The binder covered a stretch of the DUF5659 domain-containing protein from the Microgenomates group where an exposed strand runs into a helix. Aromatic rings and a proline line this surface, and lysines sit along its border. The starting design, a 77-residue minibinder, paired its third strand with the target's strand and laid its second helix against the target's helix. All structures and binding outcomes described here were computed, not measured.

Target sequence: MENANKINISNNGFASISDLKLSAFLRTINPDSFQGVNRSGNKVHFLFSNTPDLSGLIEGYQFGKQFTFSPLAFSNNIEQAKALVFGDYLPGRN

Starting binder sequence: DRVEAVAIFYDPDAPGGRYDAFRLLRDPNGDLFLTQRRIPASEVAAYLTDDYPTGYGPSLIDSIDRWLRRELRRLAQ

Each trial made several changes to the binder at once and was compared with the baseline, the best design up to that point.

## Trial 1

Introducing Asp11Glu, Arg23His, Arg37Phe and Tyr47Phe was predicted to lower binding. Glu11 kept the salt bridge to target Lys21, and positions 23 and 47 had little contact to lose. On the pairing strand, Phe37 still lay against target Gln66 but gave up arginine's hydrogen bond to the target's Gly64 backbone. Binder Asp13 also lost its salt bridge to target Lys6, so the cause was unclear.

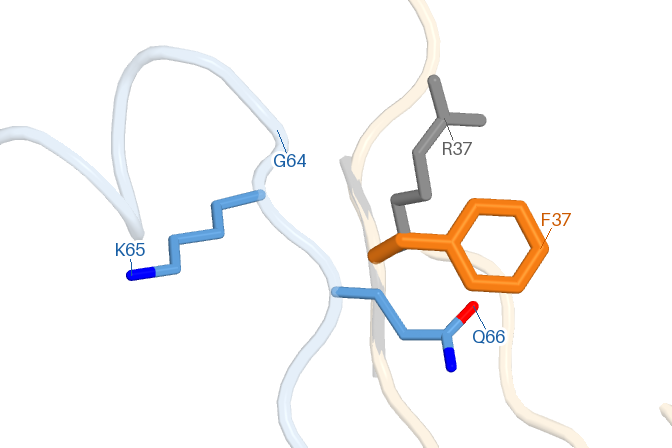
Arg37Phe beside target Gly64, Lys65 and Gln66, with the old side chain gray, the new one orange and target residues blue. In every panel, a dashed line is a polar contact in that particular model; the description keeps to bonds found in a majority of the models.

## Trial 2

Arg18Tyr, Thr35Glu, Leu60Gln and Asp65Asn probably left the binder holding much less tightly, in a shifted modelled pose. Thr35 had rested on target Gln66 and Thr68, Leu60 on target Lys21, and Asp65 had formed a salt bridge with target Lys82. Their replacements kept none of this, and position 18 stayed out of contact. Disturbing strand and helix together may have dislodged the binder.

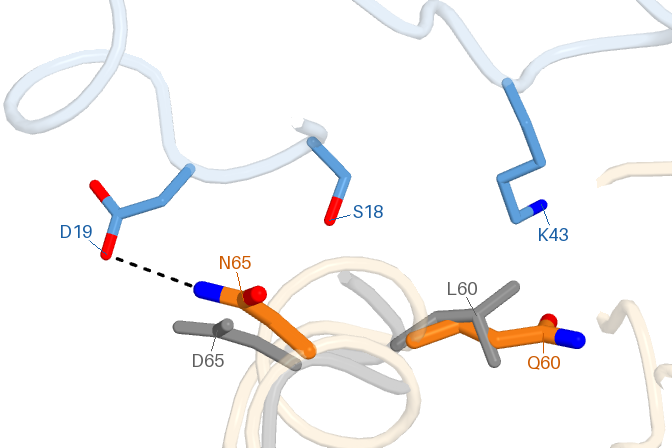
Asp65Asn and Leu60Gln, with the old binder laid onto the new pose near target Ser18, Asp19 and Lys43.

## Trial 3

The affinity of the Gln36Phe, Ile61Val, Asp65Leu and Arg69Lys variant was estimated to be higher than the starting design's. Phe36 kept the backbone hydrogen bond to target Phe67 and the contacts with Tyr61 and Phe69, and added Phe25, placing a ring among the target's rings.

On the helix, Leu65 traded a salt bridge with target Lys82 for packing along Ser75, Ile78 and Glu79, removing a negative charge beside that glutamate. Lys69 preserved the salt bridge to target Glu79, while the smaller Val61 let go of target Ile78 and Lys82. Better nonpolar packing and less repulsion plausibly explained the gain, though no change was tested alone. This design became the baseline.

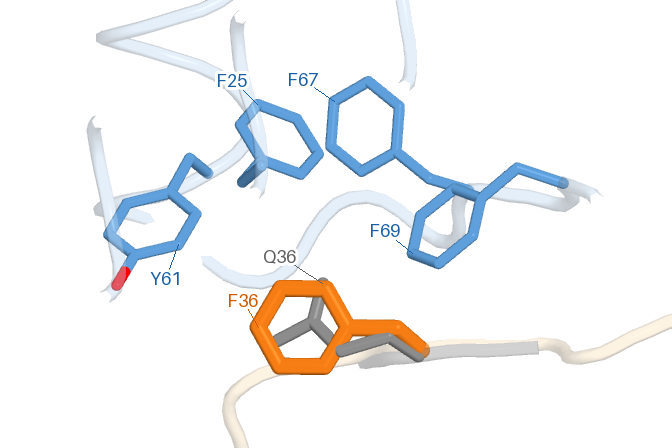
Gln36Phe among target Phe25, Tyr61, Phe67 and Phe69.

## Trial 4

Introducing Leu34Gln, Phe36Trp, Leu68Ile and Leu72Gln was predicted to weaken binding sharply, and no reliable pose emerged. In the baseline, these strand and helix positions covered target Tyr61, Phe69, Pro71 and Phe74. Two polar glutamines and a bulkier ring may have suited that greasy patch poorly.

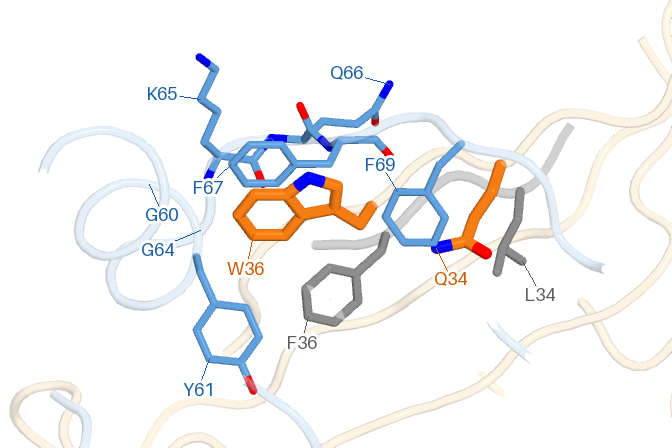
Phe36Trp and Leu34Gln laid onto the earlier pose, near target Tyr61, Phe67 and Phe69.

## Trial 5

With Phe22Tyr, Leu32Phe, Phe36Glu and Leu68Met, the binder was expected to hold much less tightly. Tyr22 and Met68 still met target Phe74, and position 32 remained marginal. Glu36 gained a salt bridge to target Lys21 but lost target Phe25. The cost of putting a carboxylate against the target's Tyr61 and Phe69 likely outweighed the new charge pair.

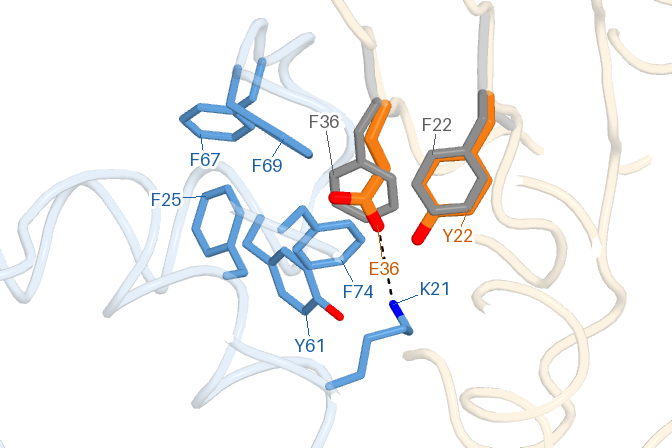
Phe36Glu and Phe22Tyr with target Lys21, Phe25, Tyr61, Phe69 and Phe74.

## Trial 6

The Asp20Lys, Leu32Met, Arg37Phe and Leu72Gln variant's estimated affinity fell far below the baseline's, with no dependable pose. Asp20, on the second strand, had formed a salt bridge with target Lys21, so a lysine there would be expected to repel it. Leu72Gln also removed a nonpolar partner of target Pro71. Either could have contributed.

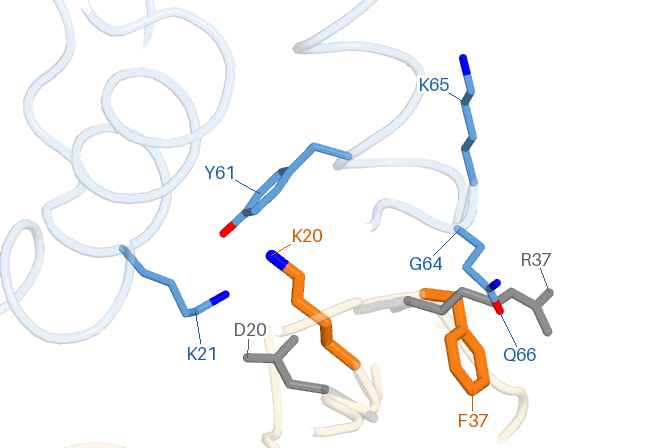
Arg37Phe and Asp20Lys laid onto the earlier pose, near target Lys21, Gly64 and Gln66.

## Trial 7

Introducing Pro15Asn, Phe36Ile, Leu60Asp and Leu68Met lowered predicted binding. Ile36 kept the strand pairing and reached target Phe69 and Phe74, but left Phe25 and Tyr61, suggesting that a branched side chain could not span the same space as the ring. Asn15 and Asp60 lost their predecessors' contacts with target Glu2 and Lys21, respectively. Met68 moved from target Ser75 toward Pro71.

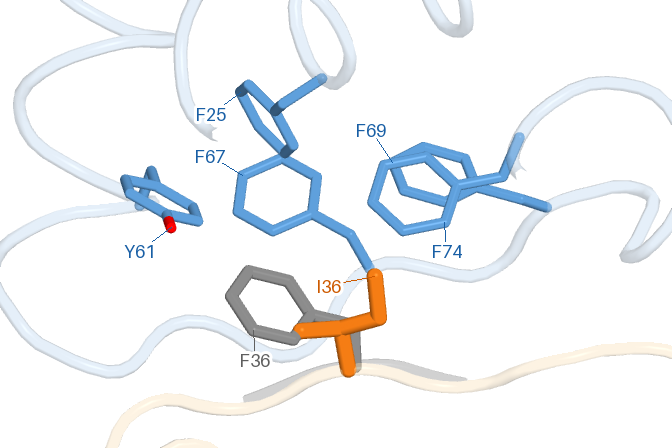
Phe36Ile with target Phe25, Tyr61, Phe69 and Phe74.

## Trial 8

Leu34Phe, Arg37Asn, Leu60Ser and Ile64Ser probably loosened the modelled binding greatly. Phe34 retained leucine's partners, target Phe69, Pro71 and Phe74, yet binder Phe22 lost its contact with Phe74, perhaps through crowding. Asn37 no longer reached target Gly64. The small serines only grazed target Lys21, which also lost its salt bridge with binder Asp11.

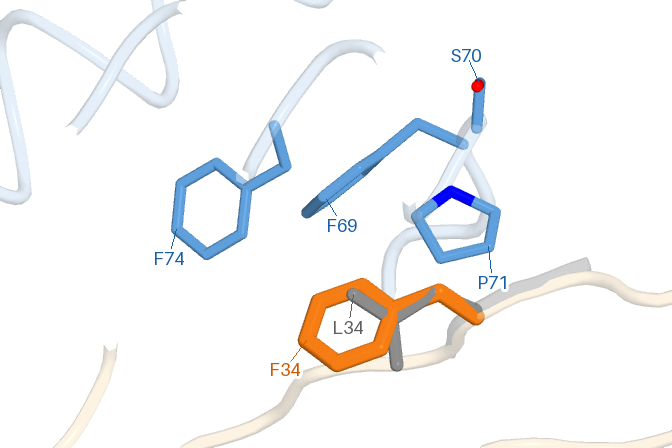
Leu34Phe against target Phe69, Pro71 and Phe74.

## Trial 9

Affinity for the Leu24Arg, Leu34Phe, Leu60Tyr and Asp62Glu variant was estimated to be far lower than the baseline's. The pose moved, and Phe34 paired with target Val37 instead of Phe69. The other changed positions lost their respective target partners, Pro71, Lys21 and Lys82. A charge and extra bulk beside Pro71 may have made the original site unfavorable.

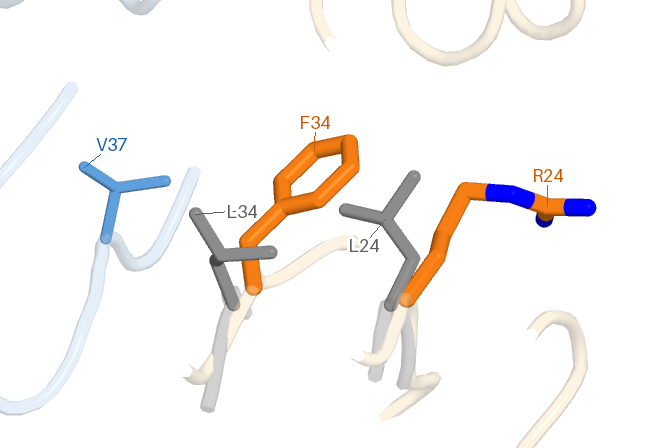
Leu34Phe and Leu24Arg, with the old binder laid onto the new pose near target Val37.

## Trial 10

Introducing Pro15Asp, Phe36Ile, Arg37Gln and Ile64Phe was predicted to reduce binding severely. Ile36 again fell short of target Phe25 and Tyr61, and Asp15 lost target Glu2. Gln37 reproduced arginine's contacts. Phe64 settled against target Phe74 and Ile78, but binder Leu60 came off target Lys21. The added packing apparently could not offset the losses, and the contacts did not explain the size of the drop.

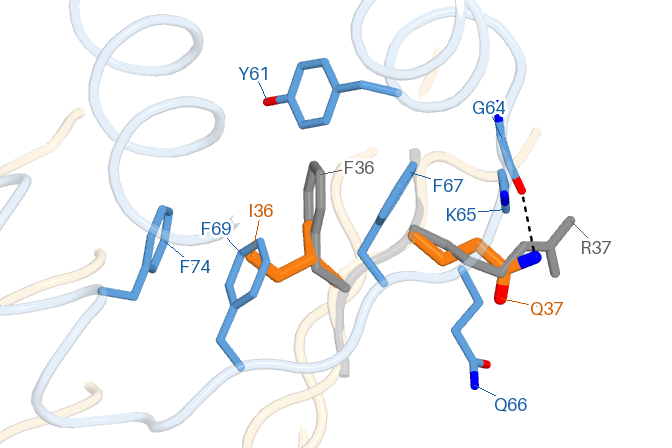
Phe36Ile and Arg37Gln with target Tyr61, Gly64, Gln66, Phe69 and Phe74.

## Trial 11

Gly16Glu, Ala21Leu, Pro53Glu and Ser59Gly left the binder with tighter predicted binding. None of these positions had been in steady contact, and only Glu16 gained one, lying against target Phe63. Its loop neighbor Pro15 picked up target Gln62, although binder Phe36 lost target Phe25 and binder Asp11 and Asp13 came near the like-charged target Asp19. The wider loop contact may have helped, as may effects within the binder's own fold. All four changes entered the baseline.

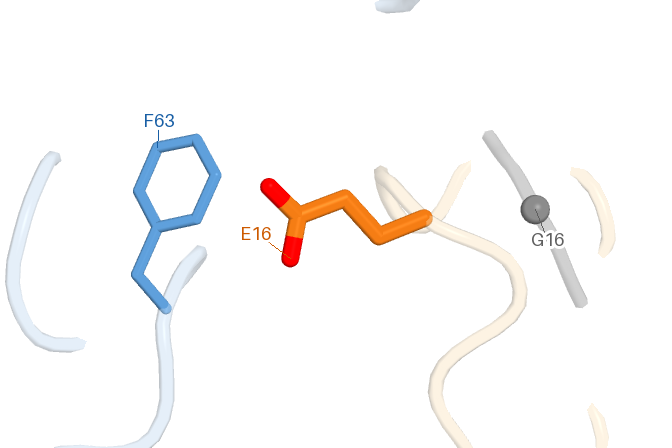
Gly16Glu beside target Phe63.

## Trial 12

The Asp13Gln, Leu24Tyr, Leu34Glu and Phe36Arg variant was estimated to have far lower affinity than the baseline, and it could not be placed with confidence. Charges replaced the nonpolar strand side chains flanking target Phe69, where shedding their water would probably be costly. Asp13Gln also removed the charge paired with target Lys6, and Leu24Tyr added bulk beside target Pro71.

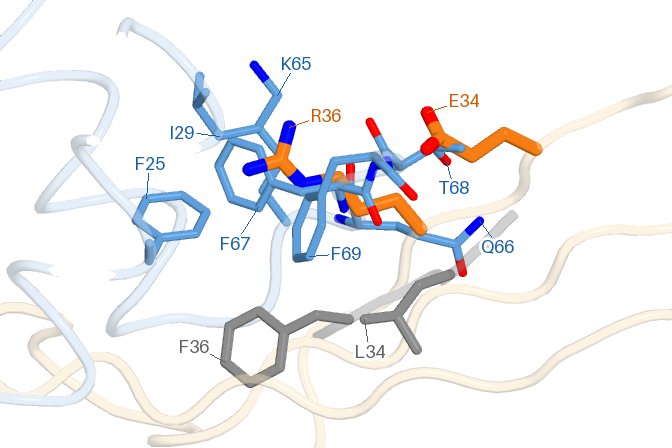
Phe36Arg and Leu34Glu laid onto the earlier pose, near target Phe25, Phe67 and Phe69.

## Trial 13

Introducing Glu16Gln, Leu32Pro, Thr35Ile and Arg37Phe was predicted to leave binding about the same, and the baseline was kept. Gln16 still lay on target Phe63, suggesting that this contact needed no charge. Pro32 moved closer to target Pro71, while Ile35 kept target Gln66 but lost Thr68. Phe37 covered target Gly64 and Gln66 as arginine had, so the earlier losses involving Arg37Phe may have come from its companions.

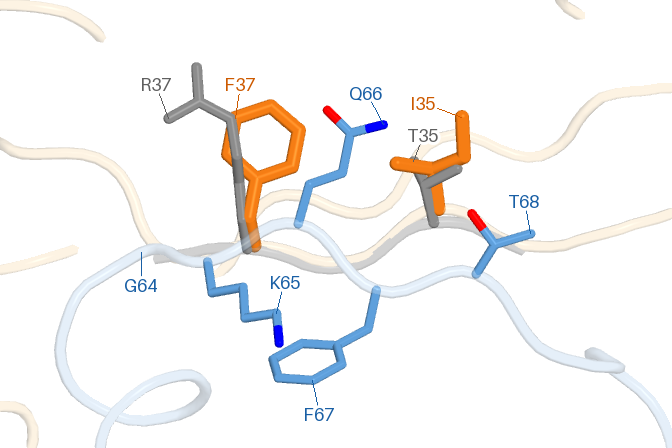
Arg37Phe and Thr35Ile along target Gly64, Gln66 and Thr68.

## Trial 14

With Leu34Asn, Phe36Leu, Leu60Tyr and Lys69Met, modelled binding was much weaker and the pose shifted. The strand's backbone hydrogen bonds survived, Leu36 touched the target's aromatic cluster, and Tyr60 lay on target Lys21. However, Asn34 lost target Phe74, Met69 gave up the salt bridge to target Glu79, and the binder's loop left target Phe63. Strand pairing alone appeared insufficient.

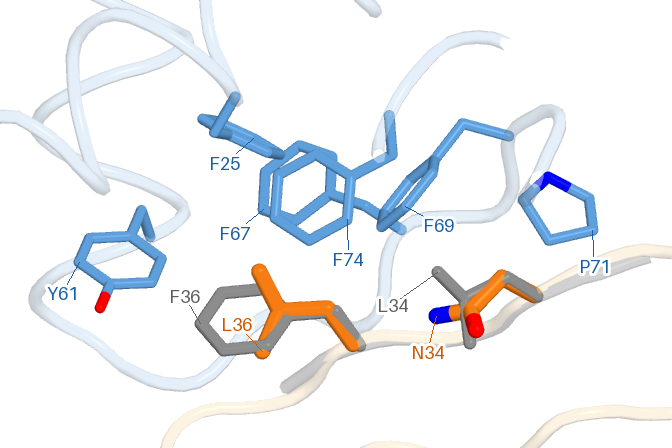
Leu34Asn and Phe36Leu with target Phe25, Tyr61, Phe69, Pro71 and Phe74.

## Trial 15

The estimated affinity of the Leu34Phe, Arg38Trp, Asp62Tyr and Leu65Tyr variant was far below the baseline's. Phe34 kept its partners, Trp38 added target Gly64, and Tyr65 formed a hydrogen bond to target Glu79. Against that, Tyr62 replaced the salt bridge to target Lys82 with simple packing, and binder Pro15 lost target Gln62 and Phe63. The larger rings may have fitted poorly despite their contacts.

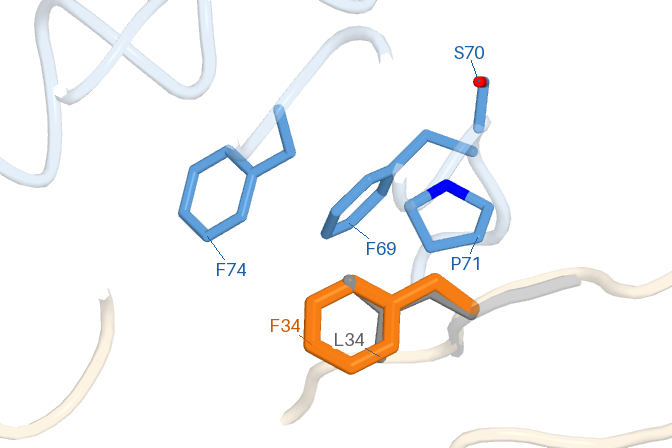
Leu34Phe beside target Phe69, Ser70, Pro71 and Phe74.

## Trial 16

Introducing Asp13Gly, Arg38Lys, Val61Ala and Leu65Ile lowered predicted binding. Lys38 behaved like arginine, but Gly13 lost both the hydrogen bond to target Asn3 and the salt bridge to Lys6. Binder Pro15 and Arg18 came away from target Phe63, possibly because glycine made the loop more flexible. On the helix, Ala61 lost target Lys82 and Ile65 lost target Ser75.

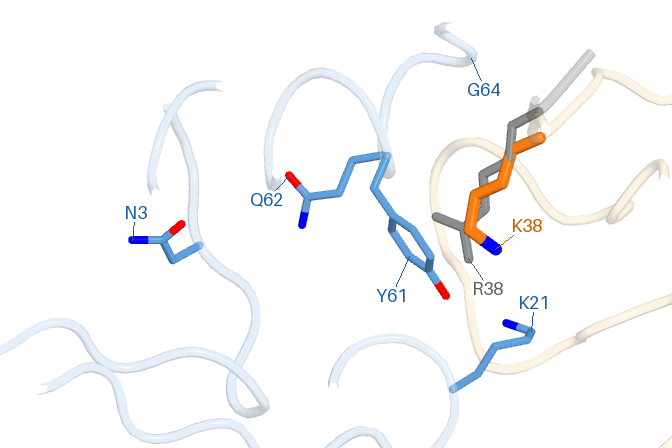
Arg38Lys near target Lys21, Tyr61 and Gln62.

## Trial 17

Asp20Glu, Arg37Gln, Arg38Met and Leu68Trp were expected to leave the binder holding far less tightly. Glu20 kept the salt bridge to target Lys21, Gln37 formed a hydrogen bond to the target's Gly64 backbone, and Trp68 added target Pro71 to leucine's partners. Met38 and binder Pro15 both lost target Gln62. These contacts did not account for so large a drop, though tryptophan may have crowded the helix interface.

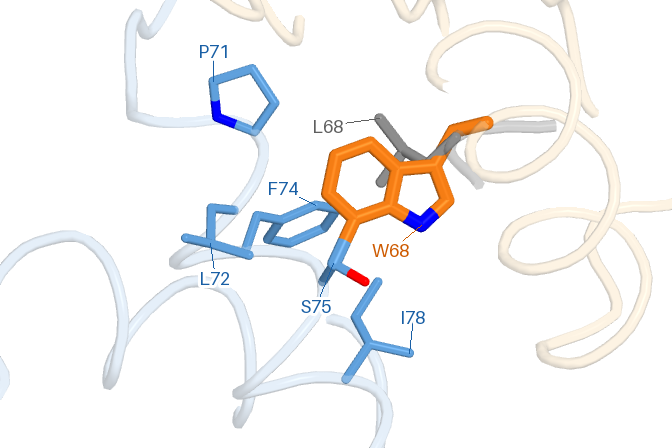
Leu68Trp against target Pro71, Phe74 and Ser75.

## Trial 18

The Phe33Ile, Leu34His, Arg37Thr and Ile64Ser variant's affinity was estimated to be far lower than the baseline's, with no trustworthy pose. Phe33 had covered target Thr68, Leu34 had nestled among target Phe69, Pro71 and Phe74, and Ile64 had lain on target Lys21. Smaller or more polar replacements probably removed too much of that packing.

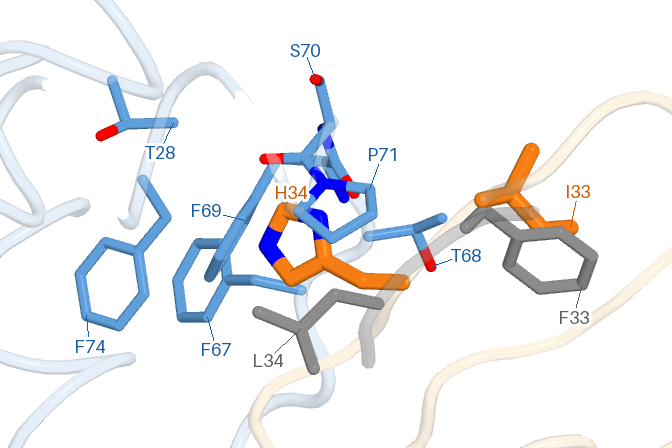
Leu34His and Phe33Ile laid onto the earlier pose, near target Thr68, Phe69, Pro71 and Phe74.

## What the target wants

The best design came from trial 11 and included the changes from trial 3. Its predicted binding was far better than the starting design's, and its interface was modelled with confidence.

Final binder sequence: DRVEAVAIFYDPDAPEGRYDLFRLLRDPNGDLFLTFRRIPASEVAAYLTDDYETGYGPGLVDSILRWLKRELRRLAQ

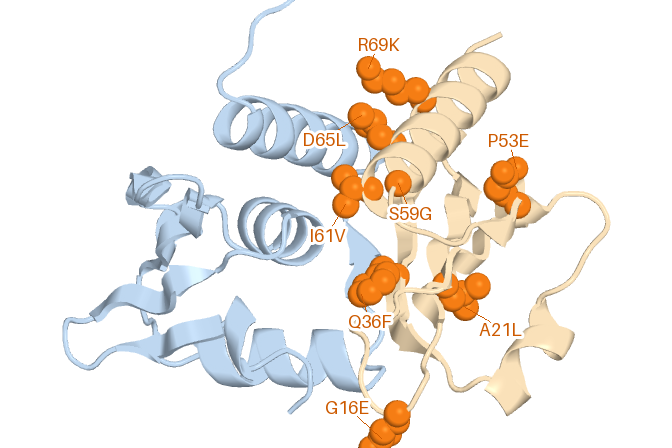
The final complex, with the target pale blue, the binder pale orange and side chains that differ from the start as orange spheres.

The predictions favored a binder strand paired with target Phe67 and Phe69, carrying leucine at position 34 and phenylalanine at 36 to cover target Tyr61, Phe69, Pro71 and Phe74. Every variant that replaced either residue fared worse, though always alongside other changes. The best design extended this nonpolar cover with binder Phe22, Leu24, Leu68 and Leu72, and laid Leu65 on target Ile78.

Around that core, the predictions favored complementary charges: binder Asp11 and Asp20 for target Lys21, Asp13 for Lys6, Asp62 for Lys82, and Lys69 for Glu79. They also favored a binder loop resting on target Phe63, with glutamate or glutamine at position 16. Binder positions 32, 35 and 37 tolerated change in one combination.

On this evidence, the things to avoid are polar or charged side chains in the nonpolar core, larger rings where leucine already fits, and loss of the salt bridges at the rim. Added contacts often accompanied weaker predicted binding, so fit appeared to matter more than bulk.